Reading an acidic, amide-rich loop surface: a nanobody design review against a CopG family regulator

The site reviewed here is a row of loops at the edge of a small protein, and its chemistry pulls two ways. Asparagines and aspartates dominate, with isoleucines set between them. A binder therefore has to satisfy many polar groups and live with a good deal of negative charge, while still finding enough greasy surface to hold on to. The target is a CopG family transcriptional regulator from unclassified Methanomassiliicoccales, and the sequence shown may be only one domain of it. The binder is a nanobody, numbered sequentially along the chain shown. None of these designs has been made or tested in a laboratory; the structures and the binding effects alike are computed.

Target sequence: MTDVTIRGIDDEVYSKFAAEAKKNGKSIGELTTEVMRAFVDRDAPRSYKIQNIDTITVSKSDLDSMDGMVSFANIDELEFMSDVDWQTFKEKVESITNIDKVVIPPSLSKLQVLSRSKNIDAVVQRK

Starting nanobody: QVQLQESGGGLVQPGGSLRLSCAASGTISGLGMMGWYRQAPGKERELVASITRRGYTNYAESVEGRFTISRDNVKNTLYLQMNSLKPEDTAMYYCRDSKTGSWGQGTQVTVSS

The predicted pose of the binder on its target:
Amino acid sequence: MTDVTIRGIDDEVYSKFAAEAKKNGKSIGELTTEVMRAFVDRDAPRSYKIQNIDTITVSKSDLDSMDGMVSFANIDELEFMSDVDWQTFKEKVESITNIDKVVIPPSLSKLQVLSRSKNIDAVVQRK
Amino acid sequence: QVQLQESGGGLVQPGGSLRLSCAASGTISGLGMMGWYRQAPGKERELVASITRRGYTNYAESVEGRFTISRDNVKNTLYLQMNSLKPEDTAMYYCRDSKTGSWGQGTQVTVSS
């Protein structure tokens, strides 16, 4: 957390901001953080995180349906379907982290998948 | 069918520690990814920490460095060591097995001066 002092804020604007924070049960610091985050992230590419799932199977259409890149984390078994080729993977999969088992389709190689992976216990290559 | 039972909650002063346990019973031939969730009054239930069957862990940013999740796959027990507790950690804490979707009934943790 950071403590800051900001001078020169318009009184009417601040009054409305403080009222909005109170209305929503938030501190001034919390609401300020939310507004600052939204501002600094306003042009950031969308990134989606799929995590804390026991088992998931991912198709090309699943990935294509996302408006942005996808990261996978903390999954017992992650399988990519055979319609997921390198072009799709490269464009849509940002990272893969903390996976007990990754199942790789024939359309992808181990190194292609692992190049975006960290902490994978087992890798299974389908033929 | 898996039944989950949490224990170890209580009242503690800020800076204190608690250790939560979650015991699984019933048909437990294979627990999956497990997690600790918490719900404070007036807030949505949130993930605190998760652990894969092989032991990969994930933590909410608000607890990283203070909480440690672990599991004993022989005893089918999940643990949460909570150190440096803050008033913001006050909540009902729930254990979950993601494979079956089962939840425990929860154990209350209250951190107050």
């Amino acid at each position: 957390m950071t403590d800051v002092t900001i001078r020169g804020i318009d009184d009417e604007v601040y009054s409305k901001f403080a009222a909005e924070a109170k209305k929503n049960g938030k501190s001034i610091g919390e609401l300020t953080t939310e507004v600052m985050r939204a501002f600094v992230d306003r042009d950031a590419p969308r990134s989606y995180k799929i995590q804390n799932i026991d088992t998931i199977t991912v198709s090309k259409s699943d990935l294509d349906s996302m408006d942005g890149m996808v990261s996978f984390a903390n999954i017992d078994e992650l399988e990519f379907m055979s319609d997921v080729d390198w072009q799709t993977f490269k464009e849509k999969v940002e990272s893969i982290t903390n996976i007990d088992k990754v199942v790789i389709p024939p359309s992808l190689s181990k190194l292609q998948v692992l190049s975006r992976s960290k902490n994978i216990d087992a890798v299974v290559q389908r033929k | 069918q898996v039944q989950l039972q949490e224990s170890g909650g209580g009242l503690v002063q800020p800076g204190g520690s608690l250790r939560l346990s979650c015991a699984a019973s019933g048909t437990i031939s294979g627990l999956g990814m497990m997690g600790w969730y918490r719900q404070a009054p007036g807030k949505e239930r949130e993930l605190v920490a998760s652990i894969t069957r092989r032991g990969y862990t994930n933590y909410a940013e608000s607890v990283e460095g203070r909480f440690t999740i672990s599991r004993d796959n022989v005893k089918n027990t999940l643990y949460l060591q909570m150190n440096s507790l803050k008033p913001e950690d006050t909540a009902m804490y729930y254990c979950r097995d993601s494979k079956t979707g089962s939840w425990g009934q929860g154990t209350q943790v209250t951190v107050s001066s």

In the starting model, the second binding loop (CDR2) did most of the work. Binder residues S50, T52, R53, R54, Y56, T57 and N58 reached target residues from Q51 to D121. M33 in CDR1 sat on target N52, I53, N74 and I75, framework residue L47 touched N52, and K99 in CDR3 lay against D54. This was the first baseline. Each round edited the current baseline, which changed only when a variant was predicted to be better.

The first round edited CDR2 with Y56T. Against the target, the Y56T variant performed far worse than the baseline in the predictions. Y56 had packed its ring on target N98, I99 and N119. With threonine the model gave no reliable placement, so no new contacts can be read. Threonine is much smaller and has no ring, which probably left that patch poorly covered.

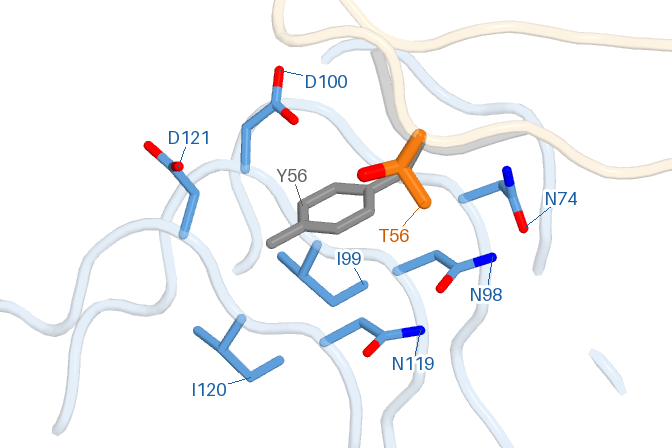
Y56T on the nanobody, laid onto the earlier design's pose, with the old side chain in gray, the new one in orange and target residues including N98, I99 and N119 in blue. In every panel, a dashed line is a polar contact in that particular model; only those that persist from model to model count as bonds in the text.

The next round moved to CDR3 and paired S98E with K99R. Together they are expected to weaken binding greatly. S98 had made only marginal contact with target N52 and D54, while K99 packed on D54. The pair left the model without a trustworthy pose. A glutamate near D54 would add like charge, a plausible cause, but the pair alone cannot separate the two edits.

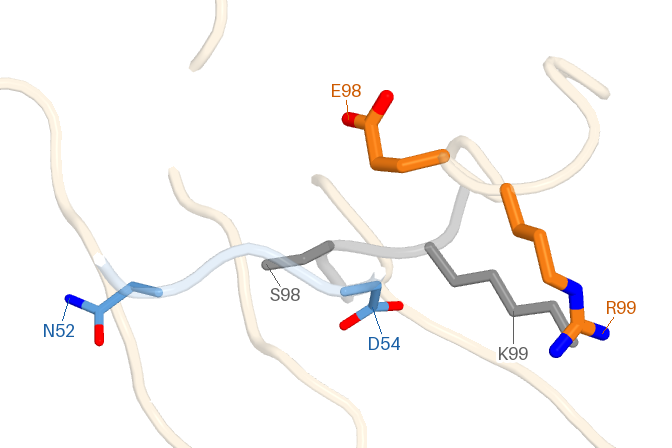
The paired edits S98E and K99R, shown beside target N52 and D54.

Round three returned to position 56 with Y56D. By prediction, Y56D is likely a severe setback. The tyrosine's packing on target N98, I99 and N119 was again the contact at stake, and again no dependable pose came back. Aspartate gives up the ring and also brings a negative charge to a surface that already has D100 and D121 nearby, so it probably suits this patch poorly on both counts.

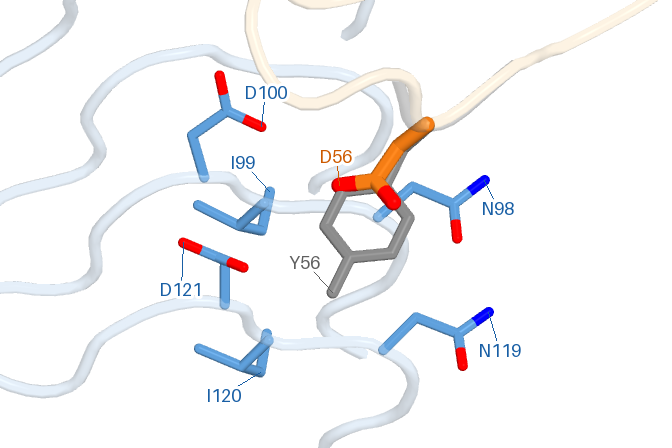
Y56D, laid onto the earlier design's pose, near target N98, I99, D100, N119 and D121.

Round four tried R53Y, also in CDR2. R53Y, when placed in the baseline, was predicted to shift binding strongly and unfavorably. R53 used its backbone to hydrogen-bond target D76 and D100, and its side chain packed on D76. The variant's position on the target could not be modelled with confidence. Tyrosine can offer a ring and a hydroxyl but not arginine's positive charge, which may matter beside an aspartate.

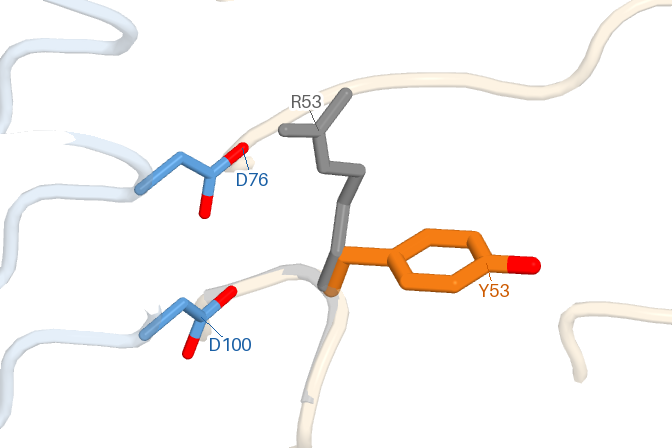
R53Y, laid onto the earlier design's pose, with target D76 and D100.

The same position was then given a purely greasy side chain, R53L. Against the target, the R53L variant performed far worse than the baseline, again by prediction. The contacts in question were the same: backbone hydrogen bonds to target D76 and D100, and packing on D76. No confident arrangement replaced them. Leucine, like tyrosine, lacks the positive charge, and it has no polar group to offer the acids either.

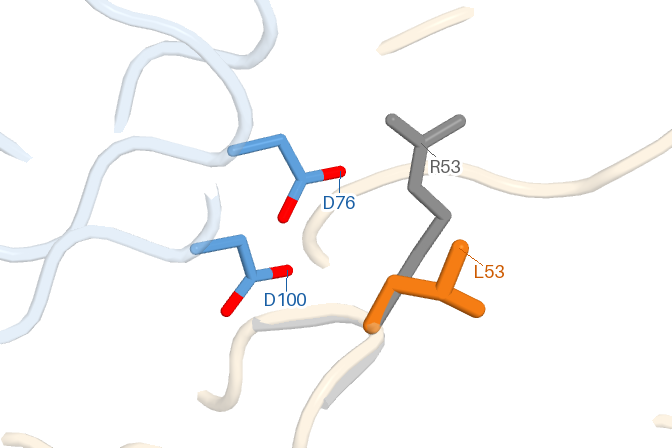
R53L, laid onto the earlier design's pose, with target D76 and D100.

Round six edited S50, at the start of CDR2, to histidine. S50H is expected to weaken binding by a wide margin. S50 had made a hydrogen bond to target N52, and the histidine variant yielded no pose firm enough to show whether anything took its place. Histidine is also polar, so lost polarity is a poor explanation; its greater bulk is the likelier problem.

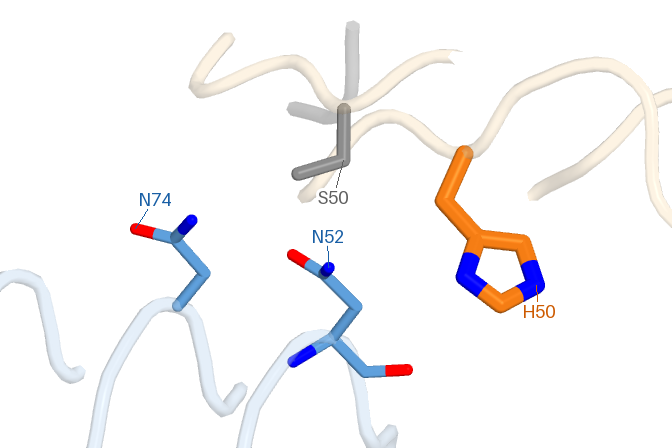
S50H, shown with target N52 and N74.

Position 56 came up once more with Y56N. The prediction makes Y56N likely a setback, a plain one but not as large as those from threonine and aspartate. The packing on target N98, I99 and N119 was no longer supported by a confident model. Asparagine is neutral and polar, a chemistry the site has in plenty, yet it has no ring, and that shortfall is common to all three replacements tried here.

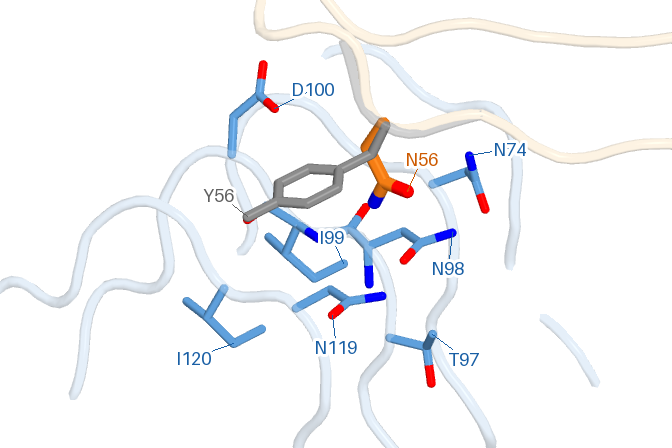
Y56N, laid onto the earlier design's pose, near target N98, I99 and N119.

Round eight combined T52I in CDR2 with K99E in CDR3. Placed in the baseline, the two edits together were predicted to shift binding very unfavorably. T52 had packed on target N74 and D100 and hydrogen-bonded D100, while K99 packed on D54. Neither contact could be traced in the variant, whose placement was uncertain. Isoleucine cannot make a side-chain hydrogen bond, and glutamate would meet D54 with like charge. Either could be to blame, and this round does not say which.

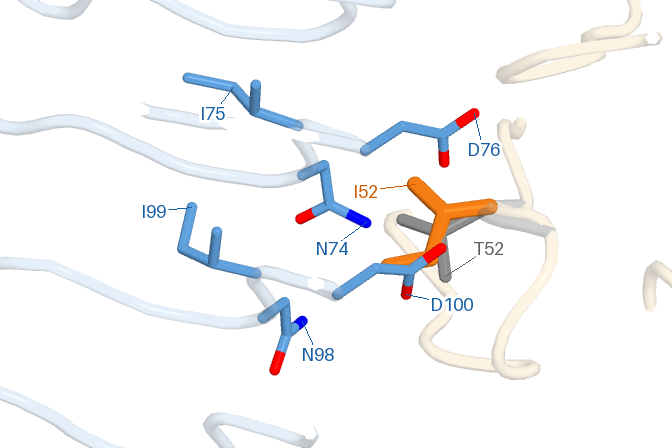
T52I from the paired T52I and K99E round, laid onto the earlier design's pose, near target N74 and D100.

S50 was edited again, this time to aspartate. Against the target, the S50D variant performed far worse than the baseline in the predictions. The serine's hydrogen bond to target N52 was the known contact, and the model offered no reliable successor to it. Aspartate is larger than serine and adds negative charge to an acidic site, so both changes probably count against it.

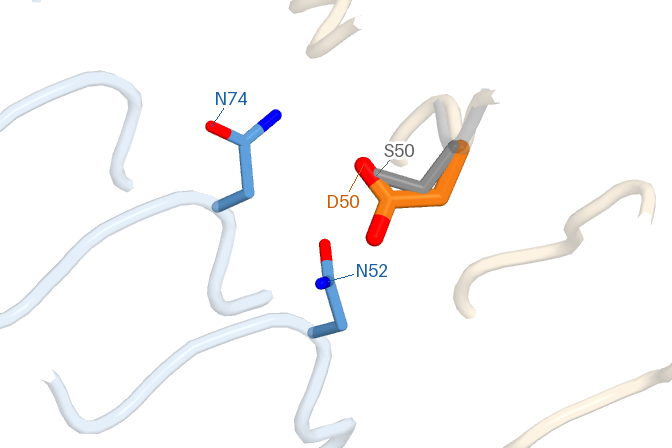
S50D, shown with target N52 and N74.

Round ten paired Y56F in CDR2 with S98G in CDR3. Together they are expected to improve binding, and the double variant became the new baseline. F56 kept the tyrosine's packing on target N98, I99 and N119. G98 still made a marginal contact with D54, though the slight one with N52 was gone. Phenylalanine retains the ring while dropping the hydroxyl, which suggests that the hydroxyl was not essential. The contacts do not explain the gain itself, and the credit cannot be divided between the two edits.

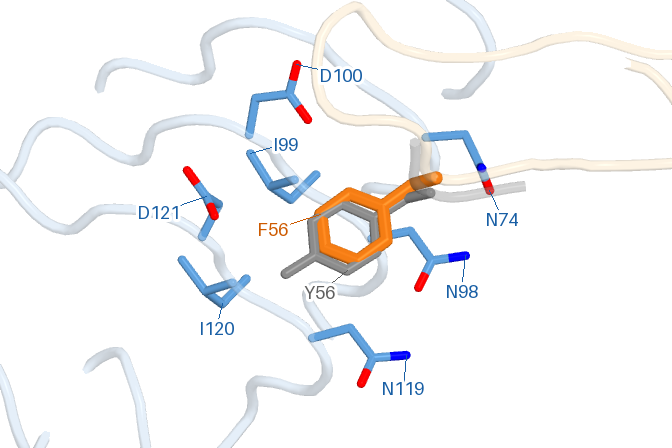
Y56F from the paired Y56F and S98G round, near target N98, I99 and N119.

The following round put M33W in CDR1 together with R54L in CDR2. The pair is likely a severe setback, according to the prediction. M33 had packed on target N52, I53 and N74, with backbone hydrogen bonds to D54 and D76. R54 had packed on D100 and D121, formed a salt bridge with D121, and hydrogen-bonded D100 through its backbone. No confident pose remained to show what survived. Leucine cannot make a polar contact with D121 and tryptophan is much bulkier than methionine, but the two effects cannot be told apart.

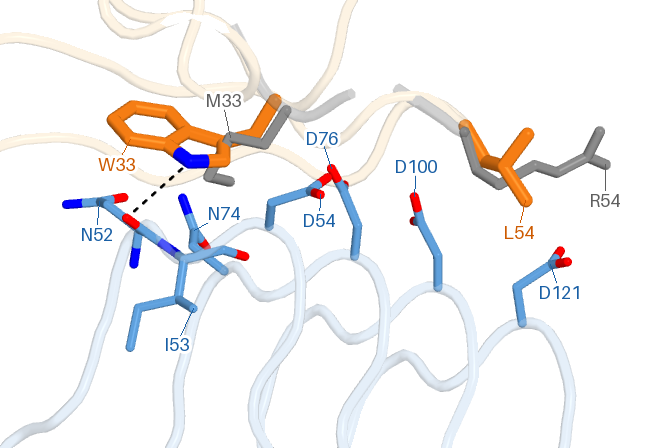
The paired edits M33W and R54L, with target residues including N52, I53, D100 and D121.

Round twelve changed N58, near the end of CDR2, to aspartate. N58D, when placed in the baseline, was predicted to shift binding strongly and unfavorably. Here the pose could still be read. N58 had hydrogen-bonded target N52 and packed on N74; D58 kept the packing but lost the hydrogen bond. The swap trades a neutral amide for a negative acid of similar size, so the lost bond and the added charge are the likely reasons.

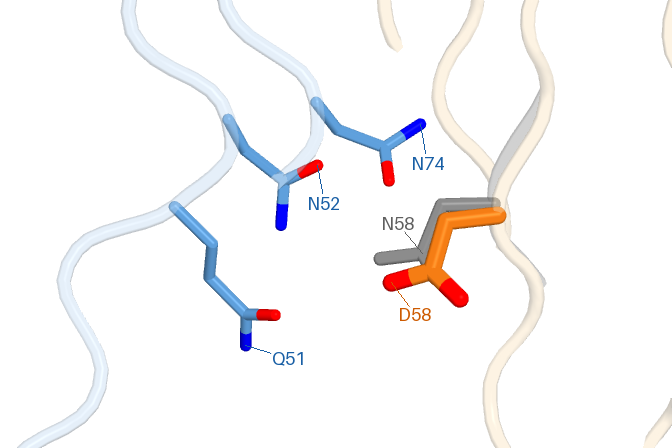
N58D, shown with target Q51, N52 and N74.

Next came K99R in CDR3, this time alone. Against the target, the K99R variant performed about on par with the baseline in the predictions, and the baseline was kept. In the current model K99 made only a marginal contact with target D54, and R99 did the same. Both side chains are long and positively charged, which fits the small effect.

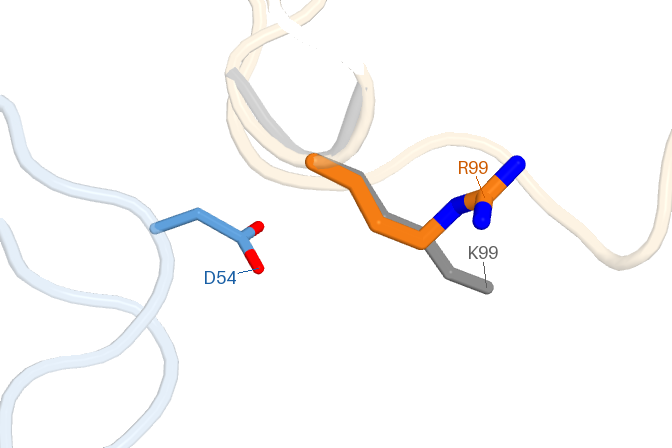
K99R, with the old binder laid onto the new pose, beside target D54.

T52 was then edited alone, to histidine. T52H is expected to weaken binding severely. The threonine packed on target N74 and D100 and hydrogen-bonded D100, and the variant gave no settled pose in which to look for those contacts. Histidine can still form hydrogen bonds, so its larger ring, in a place held by a compact side chain, is the more probable difficulty.

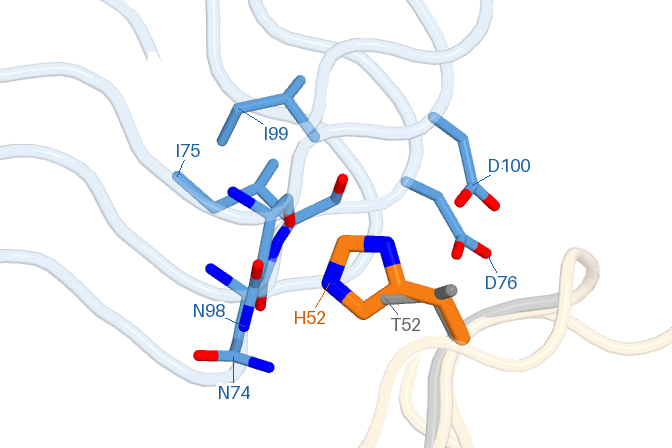
T52H, laid onto the earlier design's pose, near target N74 and D100.

Round fifteen tried a third replacement at position 50, S50R. The prediction makes S50R likely a severe setback. By now S50 both hydrogen-bonded and packed on target N52, and neither contact could be confirmed with arginine. A positive charge might look attractive on an acidic surface, but arginine is far larger than serine. Size is the one feature that arginine, histidine and aspartate share here as a departure from serine.

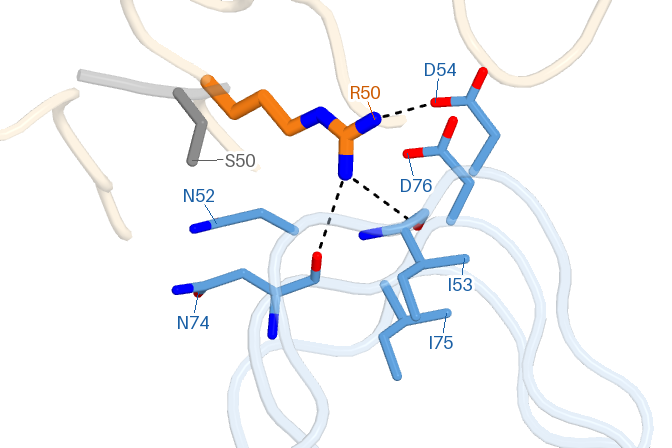
S50R, shown with target residues including N52, D54, N74 and D76.

Position 54 was next, with R54N. Placed in the baseline, R54N was predicted to shift binding favorably, and it was carried forward. N54 kept the backbone hydrogen bond to target D100 and the packing there, and it replaced the arginine's salt bridge to D121 with a hydrogen bond. Some contacts were lost elsewhere: M33 no longer packed on N74, nor T52 on D100. The gain is therefore not a matter of more contacts. One possible reason is that a shorter, neutral side chain can meet D121 with less rearrangement.

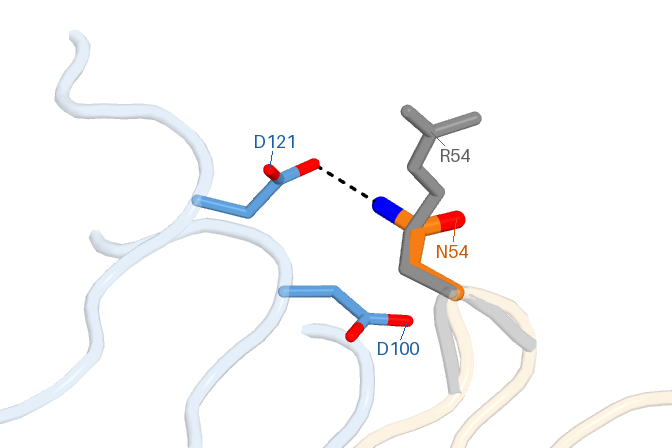
R54N, with the old binder laid onto the new pose, near target D100 and D121.

The last round edited CDR1 with M33L. Against the target, the M33L variant performed better than the baseline in the predictions and replaced it. L33 kept the packing on target N52 and I53 and the backbone hydrogen bonds to D54 and D76, and it added packing on D54. Nearby, N54 gained packing on D121. Leucine is greasy like methionine but branched and less flexible, which may help it sit steadily on this patch.

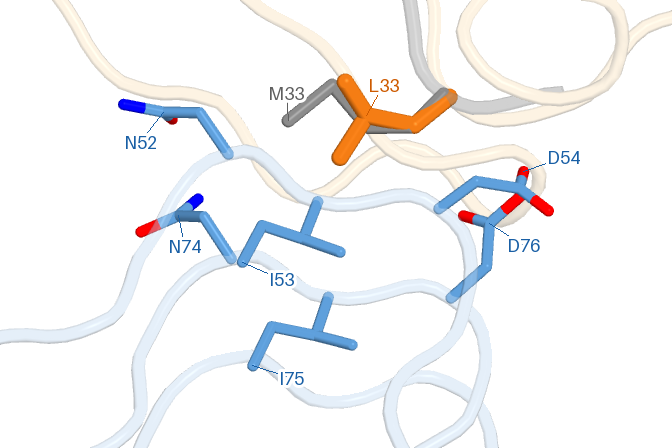
M33L, shown with target residues including N52, I53, D54 and D76.

That variant is the overall best. It carries M33L, R54N, Y56F and S98G, and is predicted to bind far better than the starting nanobody, with a confidently modelled interface.

Final nanobody: QVQLQESGGGLVQPGGSLRLSCAASGTISGLGLMGWYRQAPGKERELVASITRNGFTNYAESVEGRFTISRDNVKNTLYLQMNSLKPEDTAMYYCRDGKTGSWGQGTQVTVSS

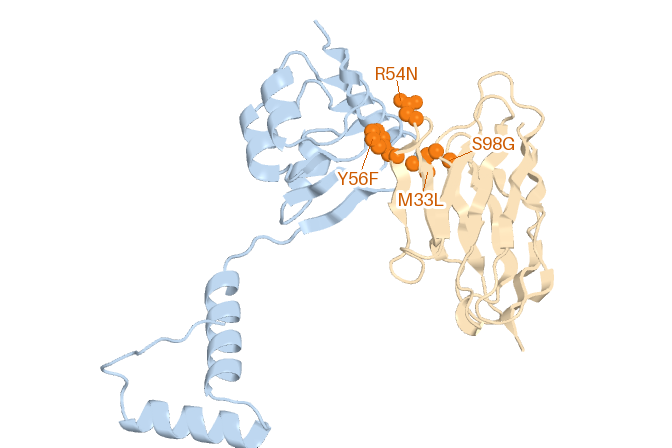
The whole final complex, with the target in pale blue, the binder in pale orange and the side chains that differ from the start as orange spheres.

For the next person on this target, the predictions favor a binder that is greasy at a few points, compact and polar elsewhere, and sparing with negative charge. Position 56 wants an aromatic ring over target N98, I99 and N119: threonine, aspartate and asparagine all fell short, while phenylalanine kept the contacts, though its benefit was seen only alongside S98G. Position 33 favors a mid-sized greasy side chain on N52 and I53, with leucine ahead of methionine. Tryptophan there remains an open question, since it was tried only with R54L.

Position 50 should stay small, because aspartate, histidine and arginine were all predicted far worse than the serine that bonds N52. Position 58 favors the neutral amide of asparagine over aspartate. Position 52 is best left as threonine, which hydrogen-bonds D100; histidine did badly alone, and isoleucine only in a pair. Position 53 favors arginine over tyrosine or leucine, perhaps for its charge near D76, although in the final model only its backbone bonds are seen. At position 54, a short polar asparagine that reaches D100 and D121 is preferred to arginine, and leucine is doubtful but was never isolated.

In CDR3, lysine and arginine look interchangeable at position 99, where contact with D54 is light. Above all, avoid adding acids: aspartate at 50, 56 or 58 was predicted far worse each time, and the two pairs that brought in a glutamate, at 98 or 99, went the same way.